The surface this binder covers is helical, a mixture of charged, polar and hydrophobic side chains on a YlbF family regulator from Bacillota. The binder is a nanobody (VHH) of 119 residues. Every structure here is computed, and every change in binding is a prediction rather than a measurement.

Target sequence: MEELLKKKLEAAMEMKNFTEEIRSLSPKTDYDKINSMLDERQVRIENINAINEEIKKKEELYSKFGEFGKFDYLKKEIREVFKETAEIDNLIRKNLNDELKNVKSILNQPEEPTRLINIKA

Starting nanobody: EVQLVESGGGLVQAGGSLRLSCAASGFTFSEKRMGWYRQAPGKQRVVVASISSVGYPNYANSVKGRFTISRDNAKNTVYLQMNSLKPEDTAVYYCARNMFSAYGKDDSWGQGTQVTVSS

Computed backbone of the complex, before any changes:
Amino acid sequence: MEELLKKKLEAAMEMKNFTEEIRSLSPKTDYDKINSMLDERQVRIENINAINEEIKKKEELYSKFGEFGKFDYLKKEIREVFKETAEIDNLIRKNLNDELKNVKSILNQPEEPTRLINIKA
Amino acid sequence: EVQLVESGGGLVQAGGSLRLSCAASGFTFSEKRMGWYRQAPGKQRVVVASISSVGYPNYANSVKGRFTISRDNAKNTVYLQMNSLKPEDTAVYYCARNMFSAYGKDDSWGQGTQVTVSS
């Protein structure tokens, strides 16, 4: 159990770090790169899900023998890391949505002579 | 009470090295994530490096490959080895027990230790 919780904590820390790298990018210049990295992050999510499946198997066995609370600090740290990652992800989503609204506003402007010249290509 | 005491700062030339230390007391050190923040003049405090309770490190992109965070649970101490220092590393460096203080309410901090990198 302890080794699986340590593996999960390490994977959670890796996913947080990768998510922070995505946040450091600008949606204006890196919109496609951000979306590509979010897709790449899926591999880290799948690894965590596989670790969770192994933990569930062990928890079912150990819950019958009453070994509780011994690893609560690891579970707490993992929850904190996921909460932090979710907060970063919310900032990424907000920034992407703000850029989408900005692009829609530019495309809906009715008359810009320089834009008409640029568009004819 | 929780105490975090940073040391090891100083004046160093670009390309040089420093080792920061953080002595911790008043909590179960081996069960807590620890880390280093820095604050340059007129700027927000930002994360530099963190180390999980199991010793897994994370680094800001700006310091990857140059800085190494470590912990000694027997001494209740966190270290930051800083190599290949640059003028942009000039800041007050803070040890912290909760590495997401920059995104929420602050946890306990020390007074910090000044690092100054001259060109």

Residues are numbered sequentially along each chain, not by an antibody scheme. Each round makes one mutation in the reference, meaning the best design so far, and is judged against it. The first reference is the starting nanobody, which cannot be placed reliably on the target.

## Round 1: V54→D

Binder V54 lies in CDR2 and has no dependable contacts in the starting design. What happens when V54→D replaces its small hydrophobic side chain with an acid?

The result is a predicted loss, so valine stays. The variant has no reliable placement either, leaving no contacts to explain the difference.

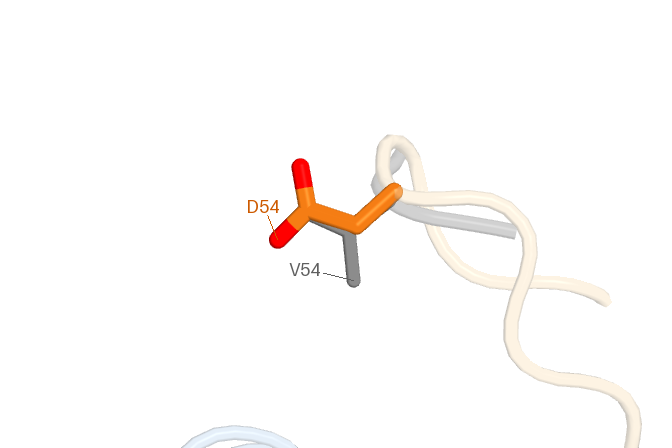
V54→D, with the old binder laid onto the new pose and no target residue near enough to draw; close-ups show the old side chain gray, the new one orange and target residues blue. In every panel, a dashed line is a polar contact in that particular model; the text goes by what most predictions agree on, which may be fewer bonds.

## Round 2: Y56→K

Binder Y56, also in CDR2, has no assignable partners at this stage. Does Y56→K, exchanging an aromatic ring for a flexible positive side chain, make a difference?

Predicted binding is essentially unchanged, and tyrosine is kept. With both poses uncertain, the tie says little about what this position prefers.

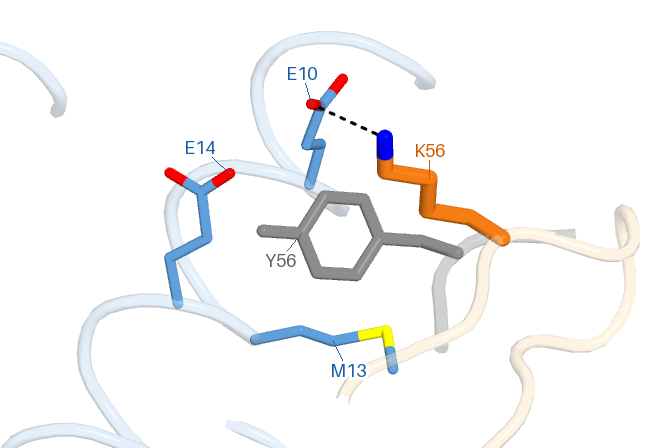
Y56→K, shown with target E10, M13 and E14.

## Round 3: R33→F

In CDR1, binder R33 likewise lacks trustworthy contacts. How does the design respond when R33→F trades its charge for a hydrophobic ring?

It shows a predicted loss, and arginine remains. The pose is still unresolved, so no particular interaction can be blamed.

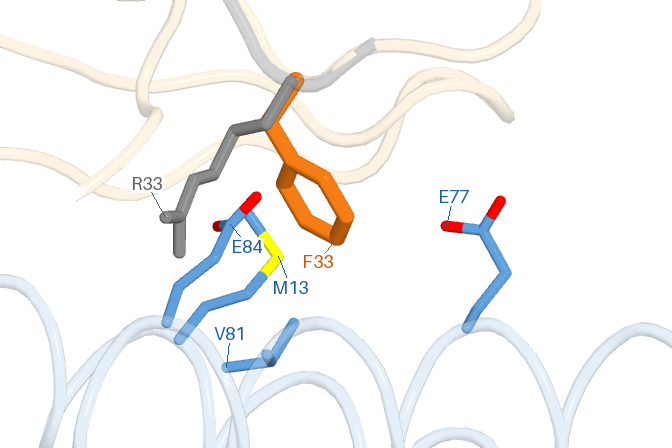
R33→F near target M13, E77, V81 and E84, with the old binder laid onto the new pose.

## Round 4: N58→S

Binder N58 is a CDR2 residue with no established partner. What follows from shortening its amide side chain to a small hydroxyl with N58→S?

A predicted gain follows, and this variant becomes the reference. The nanobody now takes a credible pose, with S58 resting against target M13. The smaller side chain may let CDR2 approach the helix more closely, though there is no reliable earlier pose for comparison.

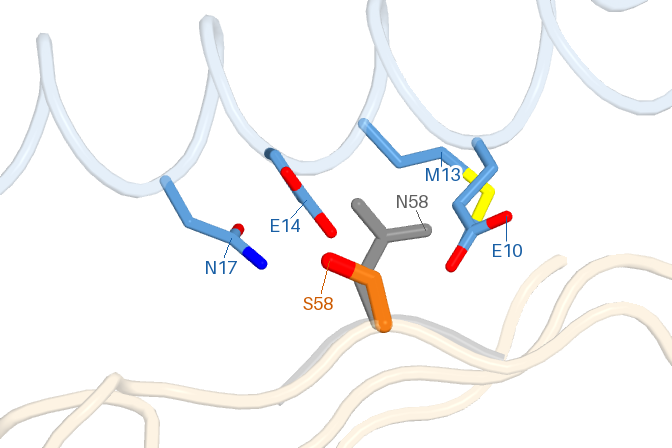
N58→S among target E10, M13, E14 and N17, with the old binder laid onto the new pose.

## Round 5: S52→G

Binder S52, in CDR2, sits against target L9 and M13. What is the effect of removing its side chain with S52→G?

The predicted loss is large, and serine stays. The binder can no longer be placed with confidence. Glycine probably gives up a close fit against these hydrophobic residues and may also loosen the loop.

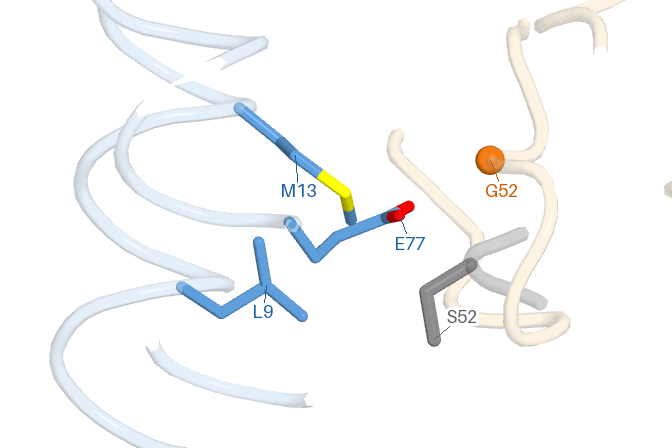
S52→G beside target L9, M13 and E77.

## Round 6: R33→F

In the current reference, binder R33 forms salt bridges with target E77, E80 and E84, lies against E77 and V81, and sits near the like charge of target K16. How does R33→F fare in this setting?

It brings a large predicted loss and is dropped. No dependable pose remains. Phenylalanine would remove any repulsion from target K16, but it cannot pair with the glutamates, which appears to matter far more.

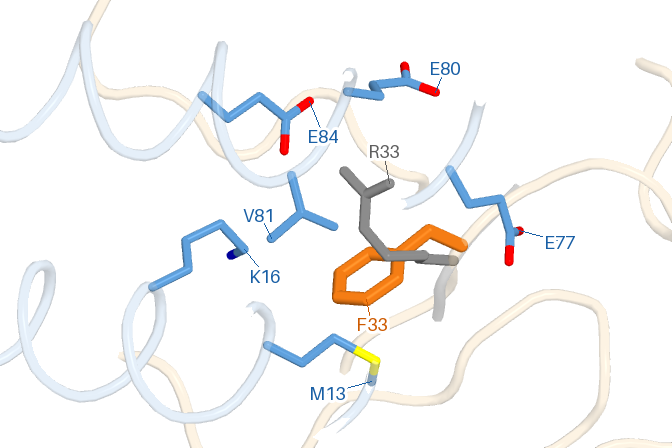
R33→F with target M13, K16, E77, E80, V81 and E84.

## Round 7: Y56→R

Binder Y56 now lies against target K6, L9 and L74. What does the long, positive side chain introduced by Y56→R do here?

A large loss is predicted, so the reference holds. The variant's placement becomes uncertain. A plausible reason is that arginine brings positive charge close to target K6 while offering the leucines a poorer hydrophobic partner.

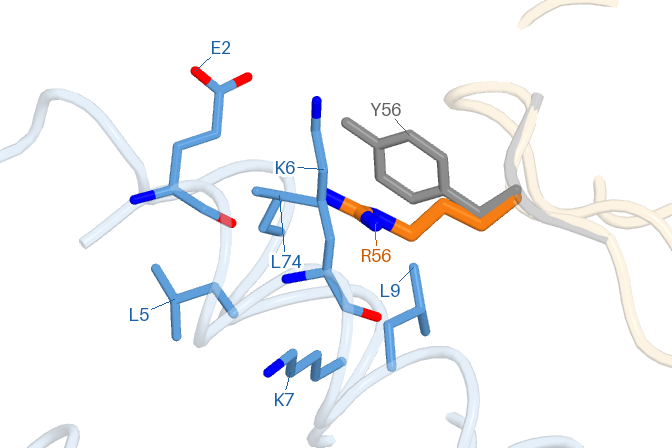
Y56→R laid onto the earlier design's pose, with target E2, L5, K6, K7, L9 and L74.

## Round 8: A102→R

Binder A102, in CDR3, only grazes target L91. What comes of adding length and charge through A102→R?

The mutation gives a predicted loss and is not kept. R102 finds no lasting partner, and the pose shifts. Binder E31 now meets target Y73, and binder V54 meets target K6 and L9. However, binder R33 leaves target V81, and binder V47 and S50 lose their hold on target N17. Arginine seems to disturb the wider fit without contributing a contact of its own.

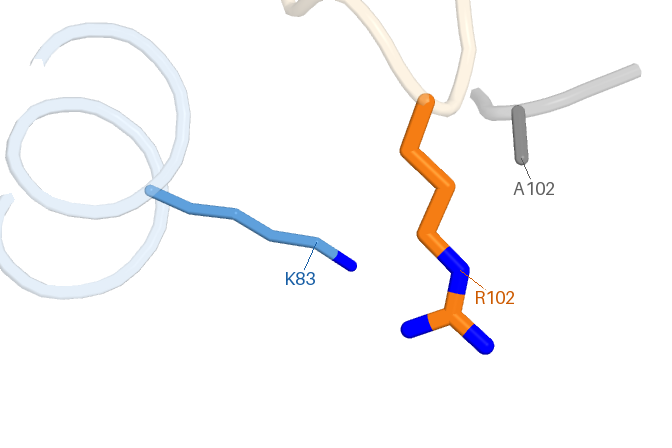
A102→R and target K83, with the old binder laid onto the new pose.

## Round 9: N98→W

Binder N98, in CDR3, hydrogen-bonds to target K16 through both backbone and side chain. How does the interface respond to the bulky ring of N98→W?

It suffers a large predicted loss, and asparagine is retained. The variant has no convincing pose. Tryptophan lacks the amide oxygen that can accept a hydrogen bond from lysine, and is probably too big for the space.

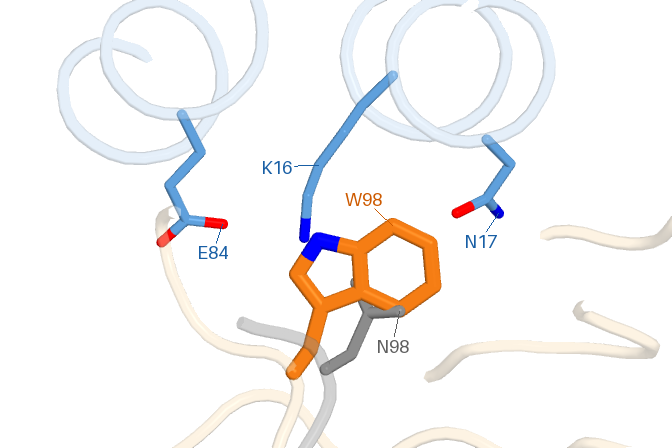
N98→W laid onto the earlier design's pose, with target K16, N17 and E84.

## Round 10: Y56→W

Binder Y56 still contacts target K6, L9 and L74. What if Y56→W keeps the position aromatic but enlarges the ring?

The outcome is a predicted loss, leaving the reference unchanged. W56 leans on target E10 instead, and the binder moves. Binder V47 slides from target N17 to E20, binder S50 loses its hydrogen bond to N17, and binder V54 leaves target Y73. The backbone of binder Y59 gains a bond to target N17, but binder K32 approaches the like-charged target K76. The wider ring probably cannot settle where tyrosine does.

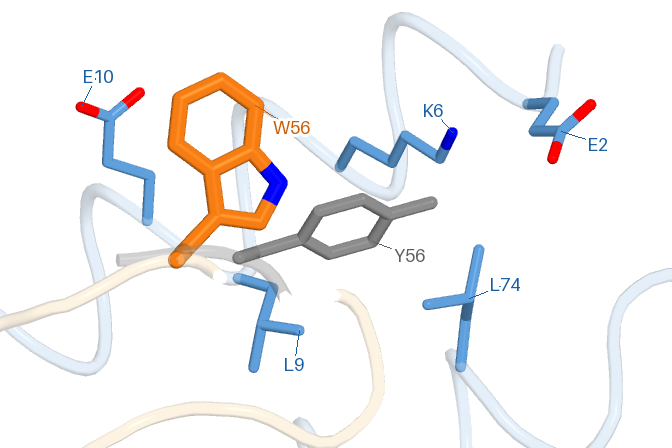
Y56→W alongside target E2, K6, L9, E10 and L74.

## Round 11: R33→D

Binder R33 pairs with target E77, E80 and E84, with target K16 nearby. Which way does the prediction move when R33→D reverses the charge?

It moves to a large loss, and arginine stays. The binder no longer has a well-defined position. Any attraction to target K16 is likely outweighed by broken salt bridges and repulsion from the glutamates.

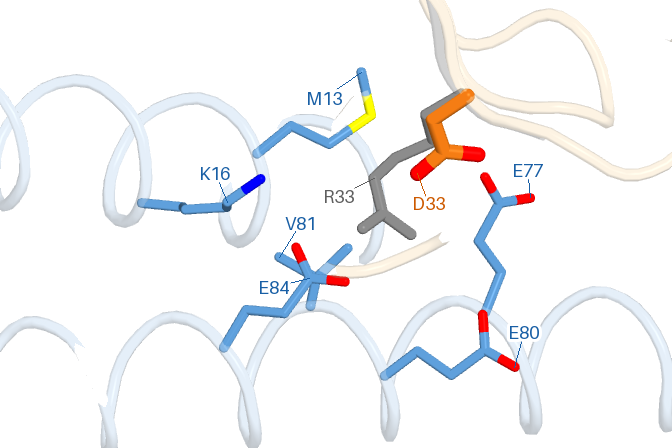
R33→D laid onto the earlier design's pose, with target M13, K16, E77, E80, V81 and E84.

## Round 12: Y56→H

Y56→H puts a smaller, more polar ring where the binder's tyrosine meets target K6, L9 and L74. How does histidine compare?

It yields a predicted loss and is set aside. H56 only brushes target K6, E10 and M13. In the shifted pose, binder Q44 bonds to target R23, binder V47 moves from target N17 to E20, and binder K32 nears the positive target K76. Hydrogen bonds from binder S50 to target N17 and from binder N98 to target K16 are lost. Histidine may be too polar to sit well against the leucines.

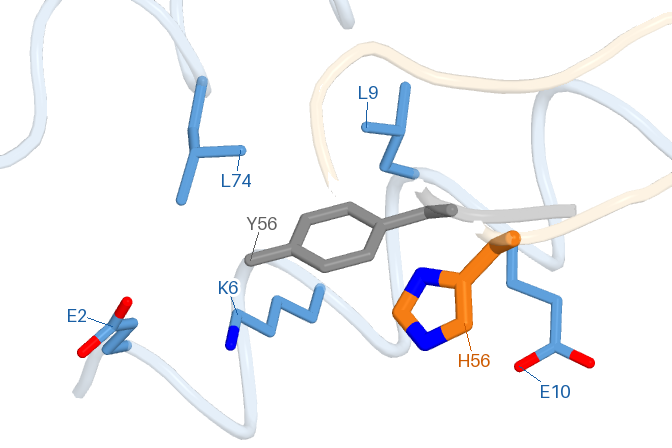
Y56→H shown with target E2, K6, L9, E10 and L74.

## Round 13: N98→H

Binder N98 holds target K16 by hydrogen bonds. What happens with N98→H, which substitutes a polar ring for the amide?

Here the prediction is a loss, so N98 remains. H98 makes only faint contact with target E84 and no bond to K16. Binder Q44, V47 and V54 gain contacts with target R23, E20 and L74, respectively, while binder V47, Y56 and F100 lose theirs with target N17, L9 and I88. Together with the tryptophan result, this suggests that the compact amide has a geometry suited to target K16.

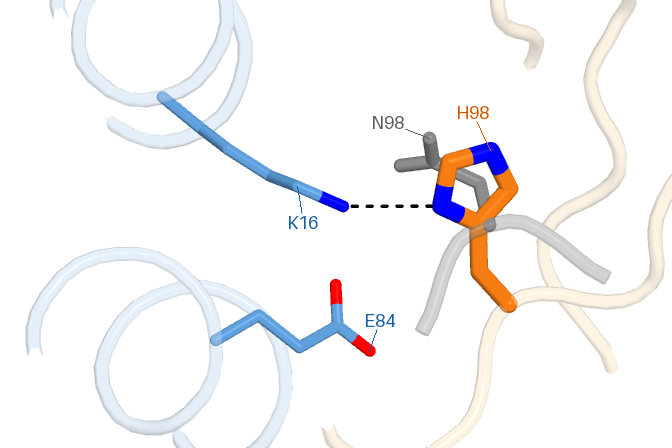
N98→H near target K16 and E84, with the old binder laid onto the new pose.

## Round 14: R33→W

Besides its salt bridges, binder R33 presses against target E77 and V81. What does R33→W achieve with a broad ring that can also donate a hydrogen bond?

It produces a large predicted loss and is discarded. No reliable pose survives. Phenylalanine, aspartate and tryptophan all fall short, which points to a need for positive charge and reach at this position.

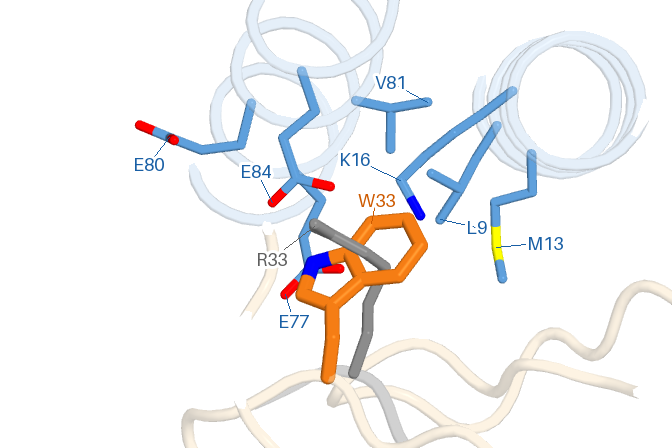
R33→W among target L9, M13, K16, E77, E80, V81 and E84.

## Round 15: S53→K

Binder S53, in CDR2, makes backbone and side-chain hydrogen bonds to target E77. What is the result of exchanging its hydroxyl for a long, positive side chain with S53→K?

There is a predicted gain, and K53 joins S58 in the reference. Lysine gives up the side-chain hydrogen bond but keeps the backbone one, lies along target E77 and forms a salt bridge with target E80. Binder S58 also picks up contact with target E14. The benefit probably comes from matching more of the acidic patch that binder R33 already engages.

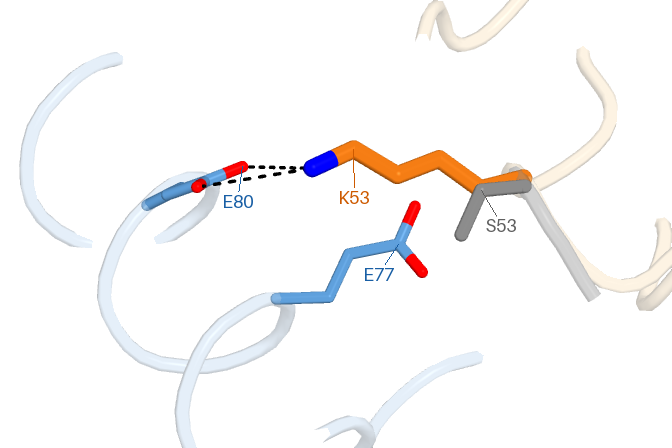
S53→K beside target E77 and E80.

## Round 16: Y56→I

In the updated reference, binder Y56 hydrogen-bonds to target K6 and rests against K6 and E10. How does Y56→I, replacing the ring with a branched aliphatic side chain, turn out?

A gain is predicted, and I56 is carried forward. Isoleucine touches target K6, L9 and E10, although the hydrogen bond disappears and binder S58 no longer nestles against target E14. A compact hydrophobic group likely fits L9 and the carbon stems of K6 and E10 better than a ring or a charged side chain does. The other substitutions here predate K53, so comparison with them is indirect.

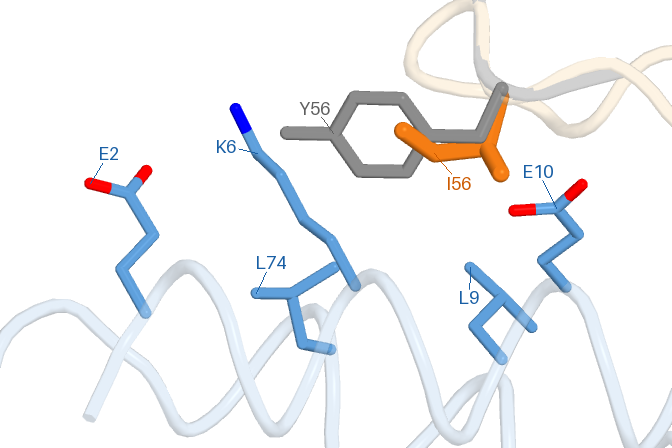
Y56→I with target E2, K6, L9, E10 and L74.

## Round 17: V54→L

Binder V54 leans on target Y73. What does one more carbon, added by V54→L, do to predicted binding?

It leads to a predicted loss, so valine stays. L54 reaches both Y73 and L74 on the target, and binder S58 gains a hydrogen bond to target N17. These added contacts do not explain the loss, a reminder that touching more of the target need not improve a design.

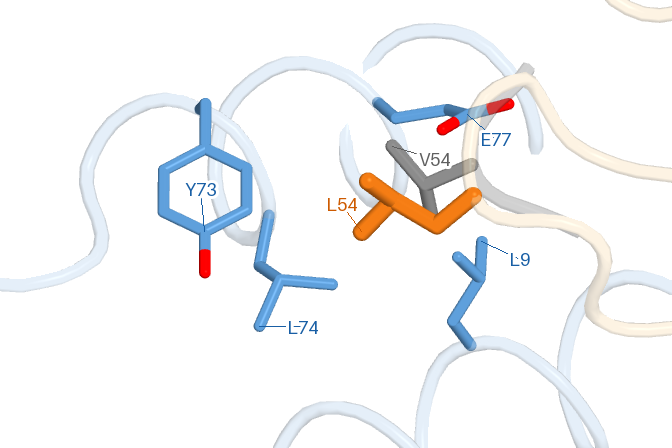
V54→L near target L9, Y73, L74 and E77.

## The resulting design

The best design overall is the reference from round 16, carrying N58→S, S53→K and Y56→I. It shows a large predicted gain over the start, and its interface is modelled with moderate confidence.

Final nanobody: EVQLVESGGGLVQAGGSLRLSCAASGFTFSEKRMGWYRQAPGKQRVVVASISKVGIPSYANSVKGRFTISRDNAKNTVYLQMNSLKPEDTAVYYCARNMFSAYGKDDSWGQGTQVTVSS

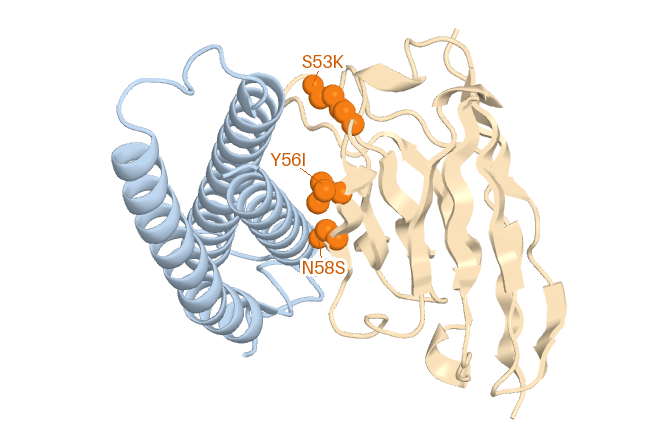
The whole final complex, with the target pale blue, the binder pale orange and the side chains that differ from the start as orange spheres.

## What this target wants

The predictions favor long, positive side chains facing the target's acidic patch. Binder R33 pairs with target E77, E80 and E84, and binder K53 adds a salt bridge to E80. Charge needs a suitable partner, however: arginine at binder position 56 or 102 brings a predicted loss.

Elsewhere in CDR2, they favor compact side chains. Binder S52 sits against target L9 and M13, and binder S58 touches M13 while bonding to the backbone of target E14. Modest hydrophobic groups complete the fit, with binder V54 on target Y73 and binder I56 on target K6, L9 and E10.

In CDR3, they favor the small amide of N98, which bonds to target K16 and N17 in the final model. Binder F100 covers target E84, E87, I88 and L91. Binder V47 and S50 meet target N17, binder Q44 meets target S24, and binder K64 pairs with target E14. None of these five positions is mutated, so their preferences remain untested.

By these predictions, a binder should avoid an aromatic or acidic residue at 33, glycine at 52, aspartate or leucine at 54, and tryptophan or histidine at 56 and 98. The favored pattern is positive charge toward the glutamate cluster, an amide toward target K16, and small, close-fitting side chains over target L9 and M13.